# Shaping a minibinder against phosphoglycolate phosphatase

The target is phosphoglycolate phosphatase from Pseudomonadota, an enzyme that removes phosphate from 2-phosphoglycolate. The site is a patch of helices and loops where a phenylalanine, prolines and alanines lie among histidines and charged residues.

Target sequence: MSARFSVRAVLFDLDGTLADTAPDLGGALNRLRERRGLPALPISQLRPVASAGARGMLGAGLGMHPGDDDYETARAEFLTEYEAALDRDTRLFDGVAGCLASLAQCGLSWGIVTNKATRFTGPVVAGLGLDRLTSVVISGDTTPHAKPHPAPLFEACRRLGVAPREAVYVGDDLRDIEAARAAGMPAIAAAYGYLGATPDLDAWGADAVIATPLDLLSLLAPL

Starting binder, 85 residues: GIKLSFEAYGLWFIAEEIVKLSGDKEAKDFLKEVEKAIEKGDLKSPKKLRKLQKKALKILKKTDSSDKFVIAEMEYVARFHLKRL

A model of the two together, with the target as the first chain:
Amino acid sequence: MSARFSVRAVLFDLDGTLADTAPDLGGALNRLRERRGLPALPISQLRPVASAGARGMLGAGLGMHPGDDDYETARAEFLTEYEAALDRDTRLFDGVAGCLASLAQCGLSWGIVTNKATRFTGPVVAGLGLDRLTSVVISGDTTPHAKPHPAPLFEACRRLGVAPREAVYVGDDLRDIEAARAAGMPAIAAAYGYLGATPDLDAWGADAVIATPLDLLSLLAPL
Amino acid sequence: GIKLSFEAYGLWFIAEEIVKLSGDKEAKDFLKEVEKAIEKGDLKSPKKLRKLQKKALKILKKTDSSDKFVIAEMEYVARFHLKRL
Repeated sequence: MSARFSVRAVLFDLDGTLADTAPDLGGALNRLRERRGLPALPISQLRPVASAGARGMLGAGLGMHPGDDDYETARAEFLTEYEAALDRDTRLFDGVAGCLASLAQCGLSWGIVTNKATRFTGPVVAGLGLDRLTSVVISGDTTPHAKPHPAPLFEACRRLGVAPREAVYVGDDLRDIEAARAAGMPAIAAAYGYLGATPDLDAWGADAVIATPLDLLSLLAPL
Repeated sequence: GIKLSFEAYGLWFIAEEIVKLSGDKEAKDFLKEVEKAIEKGDLKSPKKLRKLQKKALKILKKTDSSDKFVIAEMEYVARFHLKRL
């Protein structure tokens, strides 16, 4: 592939893009199911909705949705279970470490923009060693609005010292594409991620799609 | 809440940034106008989006702020969306 984007920086979603967090999210759901006398579900059943966090896990794993009588109680229990074991099985996706090393070698800055709350993002990023590689981590509660509002992307660019038009955003969720487009930033879909329960990537309108993290490198030309 | 297109999110962001840049009455009134349009569902209309985005550009060109970089970036975002509307 030939270079398509001249950039100074790359922004990444965390869940489903840099980090495979579904095993620990699914583990937390299954511990909640066990306390309720239910058998564990395969992680493969829960994986597509992992980027929706507690809402996705409770919907797919317990049939519970916002507004249901018990939803907020179950959500609090789920988050407690997740917080207790959020970096047990969470790993970088294959190729991510090599991709990030190559960005550094090319002089490209990078950062994390996630809707995950700071409470969980901090320990996950630290457990993966990413906090030693970038100081720019924007969580879902860092700015007044989360994705698909573009504010988190603009804040990440400000901290990196780049214009939004000098960056690209990589994510595995429609909201990632929407936020990047709202900011006037190229959007790259990570097809190797979670994608949602009924993914329709062709309809997302991303500027490019990557099948692996390393595929990103051939799309970029440093500014 | 109301489901917004990415063009509407872009407009809302620009209106918020204009307030940060100047904070004057025109900026604050424009943000209120955009927020009202969101509440009414008016931003489903490409014509209304285009009209408000053109107004955002007009306000940006008049904005006297030391943050010339941010002004230029907001003008870029506004033009990006106008090309698509």

The binder faces the site with helices 1 and 4. Each candidate is made from the best design so far, called the parent, and compared with it. All structures and effects on binding described here are computed predictions, not laboratory measurements.

## 1. Glu16 to Phe

What happens when Glu16, in binder helix 1, becomes Phe? Predicted affinity is far lower. The glutamate hydrogen-bonds to target His145 and His149, which a phenyl ring cannot do. That loss may explain why no reliable binding arrangement emerges.

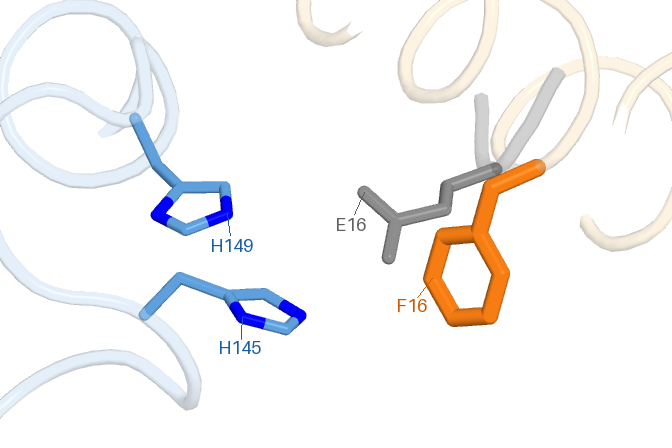
Glu16 to Phe, with the old side chain gray, the new one orange and target His145 and His149 blue. Here and below, any dashes link polar atoms that lie close in one sampled model; a bond that most other predictions lack is treated as absent in the text.

## 2. Val77 to Trp

How does Val77 to Trp, in helix 4, fare? The modelled interaction gets much weaker. Valine rests against target Ala183, whereas the tryptophan variant cannot be placed with confidence. The double ring is probably too bulky for this spot.

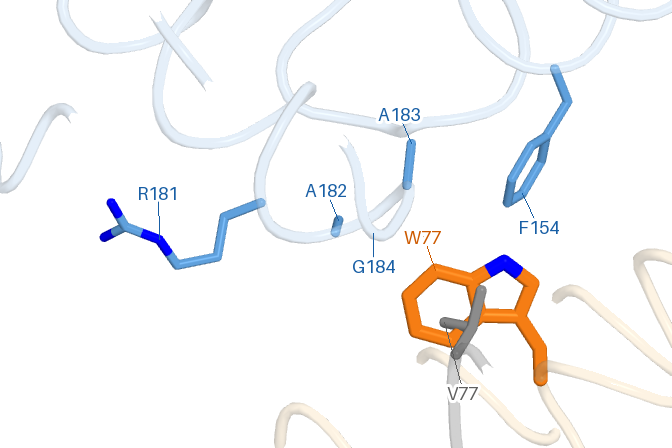
Val77 to Trp beside target Phe154 and Ala183.

## 3. Glu73 to Tyr

What does Glu73 to Tyr do in helix 4? It is predicted to be severely damaging. Glu73 lies against target Ala163 and Pro164 and forms a salt bridge with Arg165. Tyrosine leaves the complex uncertain, plausibly because it adds bulk and removes the complementary charge.

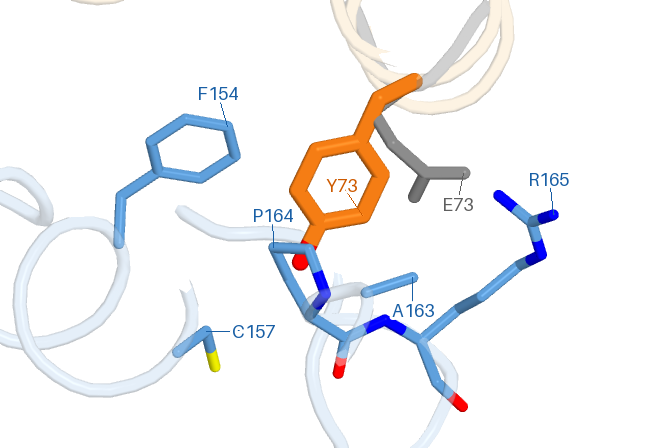
Glu73 to Tyr, overlaid on the parent's pose, near target Ala163, Pro164 and Arg165.

## 4. Tyr9 to Asp

And if Tyr9, in helix 1, becomes Asp? Predicted affinity drops steeply. The tyrosine covers target Pro148 and His149, and the variant has no dependable docking. A short, charged side chain is likely a poor replacement for a broad surface lying against those rings.

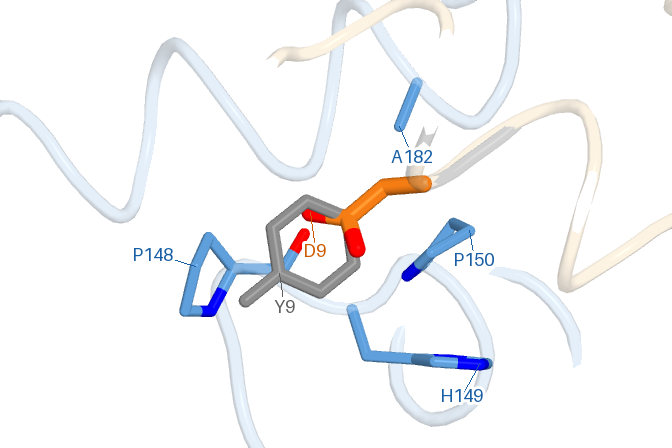
Tyr9 to Asp, overlaid on the parent's pose, near target Pro148 and His149.

## 5. His81 to Phe

Does exchanging His81 for Phe in helix 4 matter? Yes, the modelled interaction becomes far weaker. Histidine touches target Ala182 and hydrogen-bonds to its backbone. Phenylalanine keeps a ring but lacks polar side-chain atoms, which may be why the binder's placement becomes unclear.

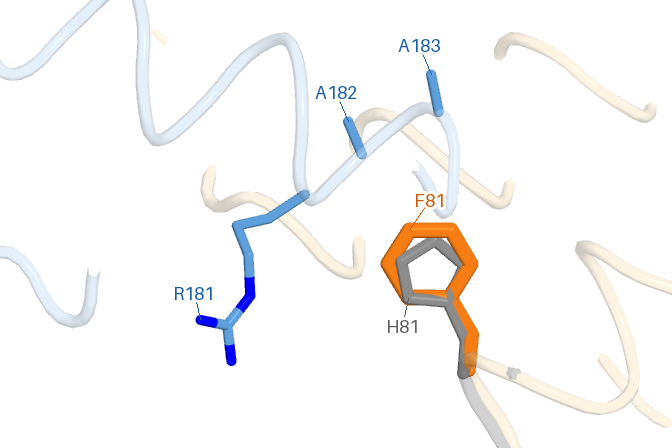
His81 to Phe, overlaid on the parent's pose, near target Ala182.

## 6. Gly10 to Arg

What follows from Gly10 to Arg in helix 1? The substitution is predicted to be very damaging. Glycine only grazes target Ala182, yet arginine yields no convincing complex. A position with little contact may still need to be small so that the helix can approach.

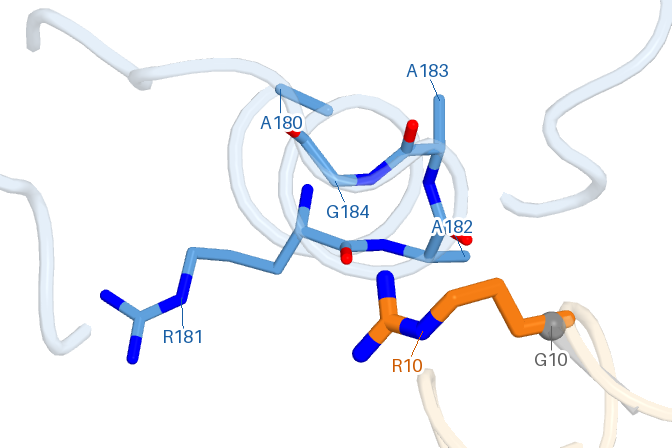
Gly10 to Arg, overlaid on the parent's pose, near target Arg181 and Ala182.

## 7. Tyr9 to Val and Phe80 to Ile

How do Tyr9 to Val in helix 1 and Phe80 to Ile in helix 4 fare together? Predicted affinity is much lower. In the parent, Tyr9 meets target Pro148 and His149, and Phe80 meets target Gly184. With smaller, branched side chains the binding geometry is unresolved, and neither substitution can be blamed alone.

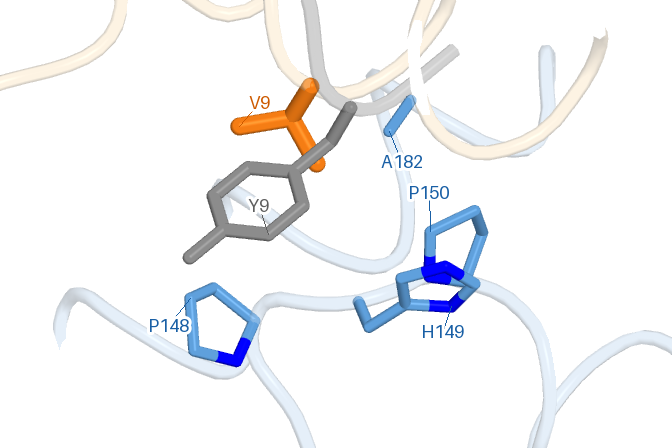
Tyr9 to Val beside target Pro148 and His149.

## 8. Phe80 to Tyr

What about Phe80 to Tyr on its own? The modelled interaction gets stronger, and this candidate becomes the parent. Either ring sits against target Gly184, and the added hydroxyl shows no new hydrogen bond. Binder Arg84 is no longer close to target Arg181, so reduced repulsion might contribute.

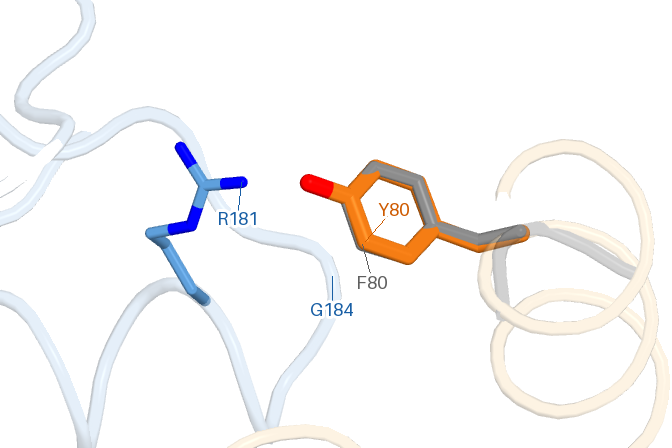
Phe80 to Tyr beside target Arg181 and Gly184.

## 9. Val77 to Phe

How does the new parent respond to Val77 to Phe? Predicted affinity falls sharply. Valine here nestles against target Phe154 and Ala183, while phenylalanine gives no trustworthy fit. Together with the tryptophan result, this suggests a space too tight for aromatic rings.

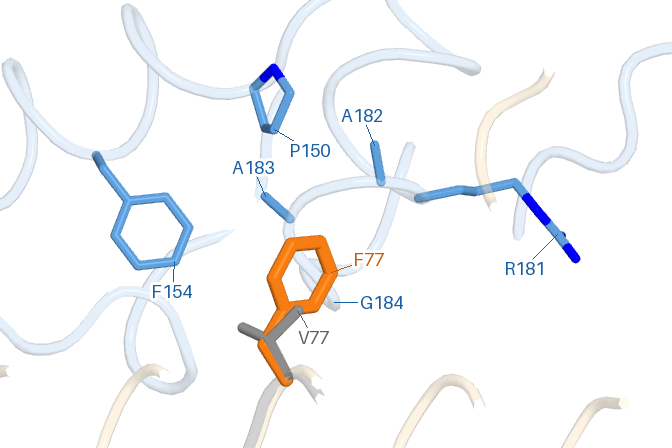
Val77 to Phe, overlaid on the parent's pose, near target Phe154 and Ala183.

## 10. Tyr9 to Met and Tyr76 to His

What comes of pairing Tyr9 to Met with Tyr76 to His, the latter in helix 4? The pair is predicted to be highly damaging. Met9 keeps the contacts with target Pro148 and His149 and adds Ala182, while His76, like the tyrosine, leans on target Arg165.

Elsewhere, binder Glu73 loses touch with target Ala163, and binder Arg84 again nears target Arg181. These modest shifts do not clearly explain so large a drop.

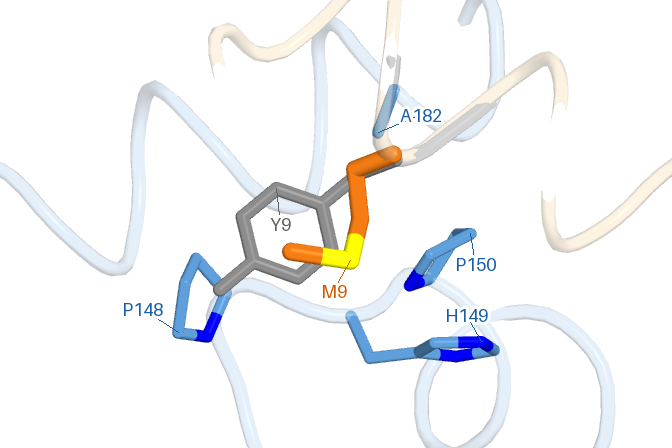
Tyr9 to Met beside target Pro148, His149 and Ala182.

## 11. Glu16 to Thr

What if Glu16 becomes Thr? The modelled interaction is much weaker. Glutamate's hydrogen bonds to target His145 and His149 give way to an ill-defined complex. Threonine is polar too, so length or negative charge probably matters here.

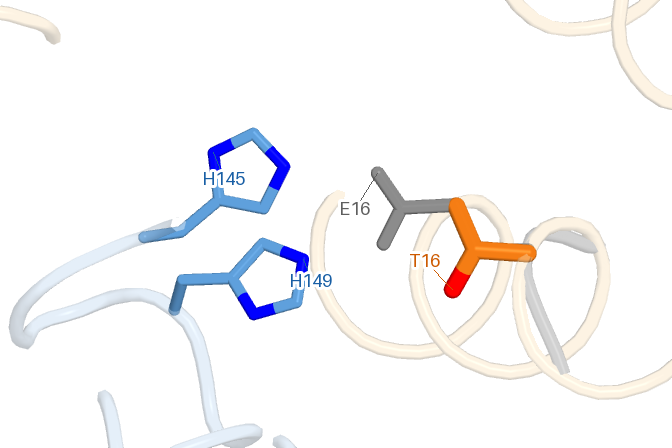
Glu16 to Thr, overlaid on the parent's pose, near target His145 and His149.

## 12. Tyr9 to Thr

Where does Tyr9 to Thr lead? Predicted affinity is far below the parent's. The binder has no well-supported position, presumably because threonine is too small to cover target Pro148 and His149 as tyrosine does.

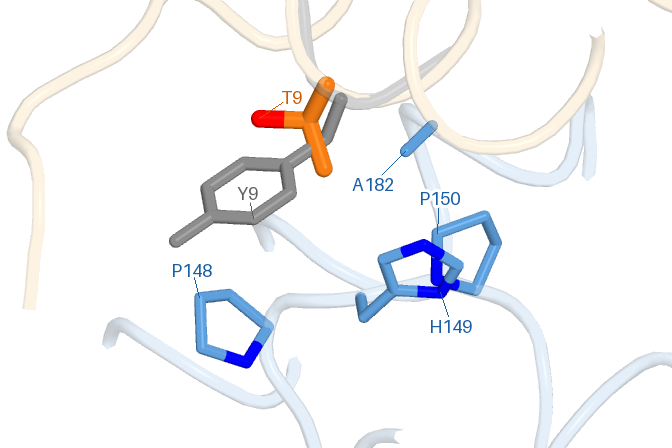
Tyr9 to Thr beside target Pro148 and His149.

## 13. Tyr80 to Gln

What is the effect of Tyr80 to Gln? It is predicted to be tolerated, with essentially no change, and the parent keeps Tyr80. Glutamine gives up the contact with target Gly184 and finds no lasting replacement. Binder His81 shifts its hydrogen bond from the backbone of target Ala182 to that of Arg181, which binder Arg84 also approaches. A ring at position 80 therefore seems dispensable.

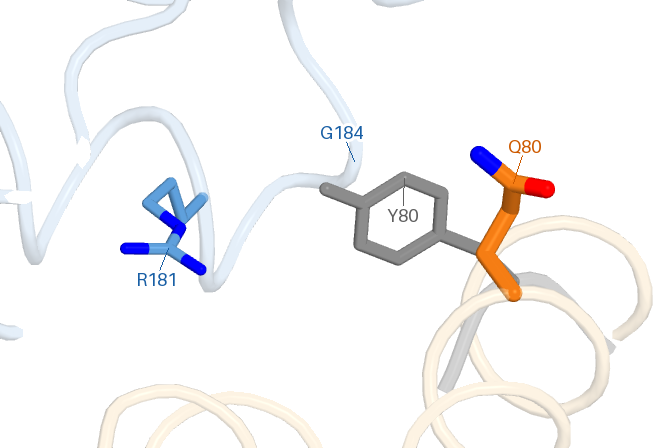
Tyr80 to Gln beside target Arg181 and Gly184.

## 14. Tyr76 to Ala

How does Tyr76 to Ala compare with the parent? The modelled interaction weakens greatly. Tyrosine lies along target Arg165, and with alanine no credible complex is predicted. A methyl group probably cannot replace the flat surface that a ring offers to arginine.

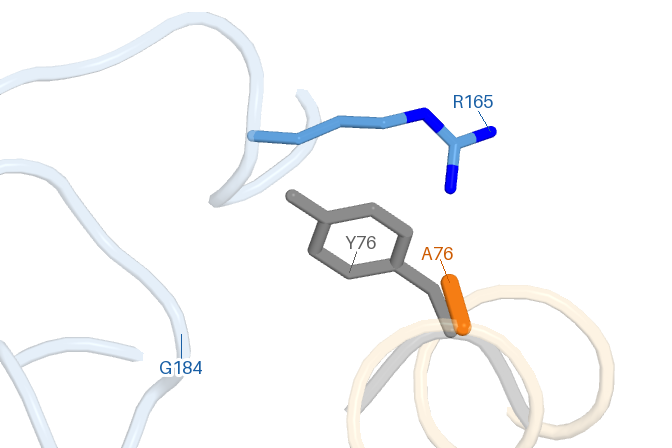
Tyr76 to Ala, overlaid on the parent's pose, near target Arg165 and Gly184.

## 15. Val70 to Met

What happens when Val70, in helix 4, becomes Met? Predicted affinity is higher, and Met70 is carried forward. Valine has no consistent contact with the target, whereas methionine reaches target Phe154. Its longer, flexible side chain likely buries more of that hydrophobic ring.

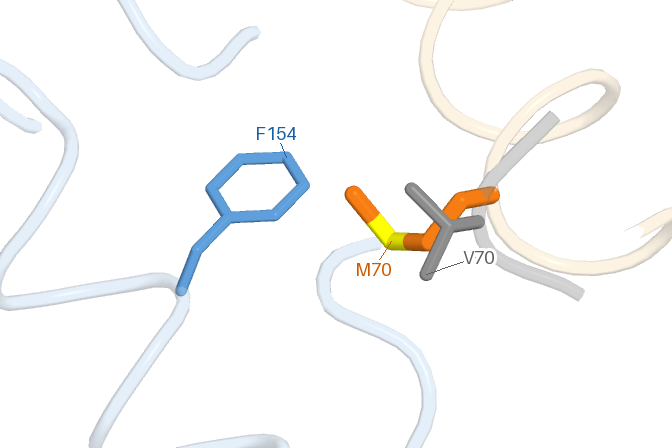
Val70 to Met beside target Phe154.

## 16. Phe6 to Ser

And Phe6 to Ser, in helix 1? The substitution is predicted to be advantageous and joins the parent. Phenylalanine touches target Glu178, Arg181 and Ala182; serine keeps the latter two and hydrogen-bonds to the Glu178 backbone. A small polar residue may suit these charged surroundings better, even though binder Arg84 comes back near target Arg181.

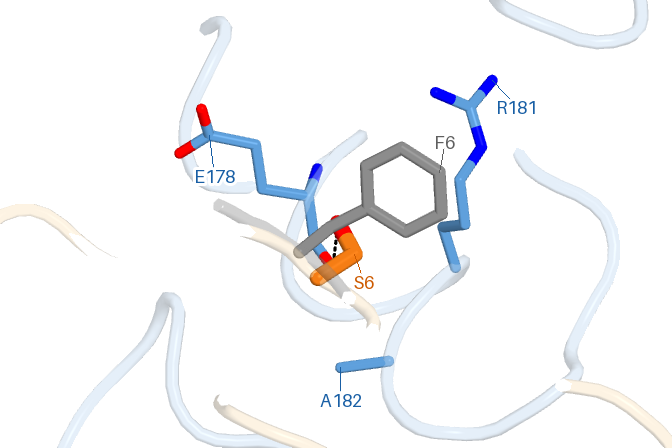
Phe6 to Ser beside target Glu178, Arg181 and Ala182.

## 17. Ala72 to Glu and Met74 to Leu

What do Ala72 to Glu and Met74 to Leu do together in helix 4? The modelled interaction gets stronger, and both are kept. Ala72 has no persistent target contact, while Glu72 just brushes target Arg165. Leu74 presses against target Phe154, as methionine does. Charge attraction or a snugger hydrophobic fit could contribute, but their effects cannot be separated.

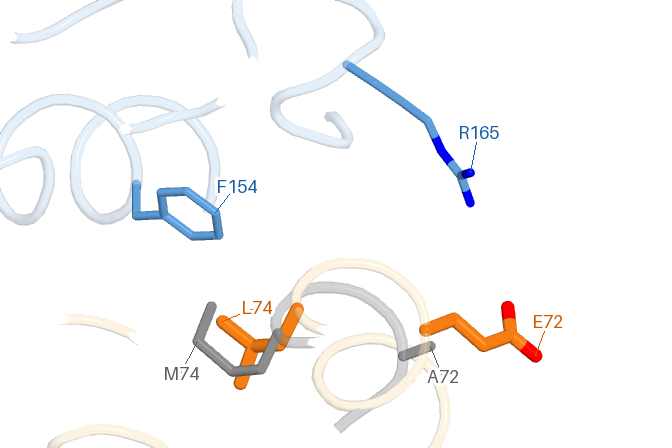
Ala72 to Glu and Met74 to Leu beside target Phe154 and Arg165.

## What the predictions favor

Candidate 17 is the best design, with far higher predicted affinity than the start and a confidently modelled interface. It carries Phe6 to Ser, Val70 to Met, Ala72 to Glu, Met74 to Leu and Phe80 to Tyr.

Final sequence: GIKLSSEAYGLWFIAEEIVKLSGDKEAKDFLKEVEKAIEKGDLKSPKKLRKLQKKALKILKKTDSSDKFMIEELEYVARYHLKRL

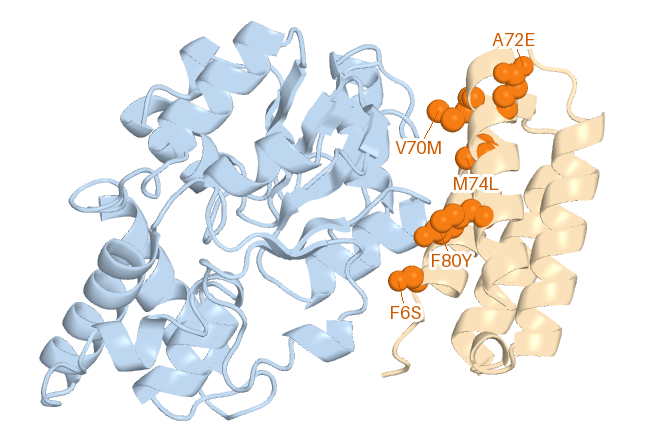
The final complex, with the target pale blue, the binder pale orange and side chains that differ from the start as orange spheres.

On binder helix 1, the predictions favor Glu16 for hydrogen bonds to target His145 and His149, the ring of Tyr9 over target Pro148, and a small polar Ser6 beside the backbone of target Glu178. Binder Trp12 and Phe13 add aromatic contacts, and nearby Lys3 forms a salt bridge with target Glu178, though none of these three is varied.

On helix 4, they favor hydrophobic Met70, Leu74 and a compact Val77 around target Phe154. Acidic Glu73 and aromatic Tyr76 suit target Arg165, and His81 supplies a hydrogen bond to the backbone of target Ala182. Position 80 is more permissive, accepting Tyr or Gln.

The predictions argue against large rings at binder position 77, arginine in place of Gly10, shrinking Tyr9 or Tyr76, and giving up the polar interactions of Glu16, Glu73 or His81.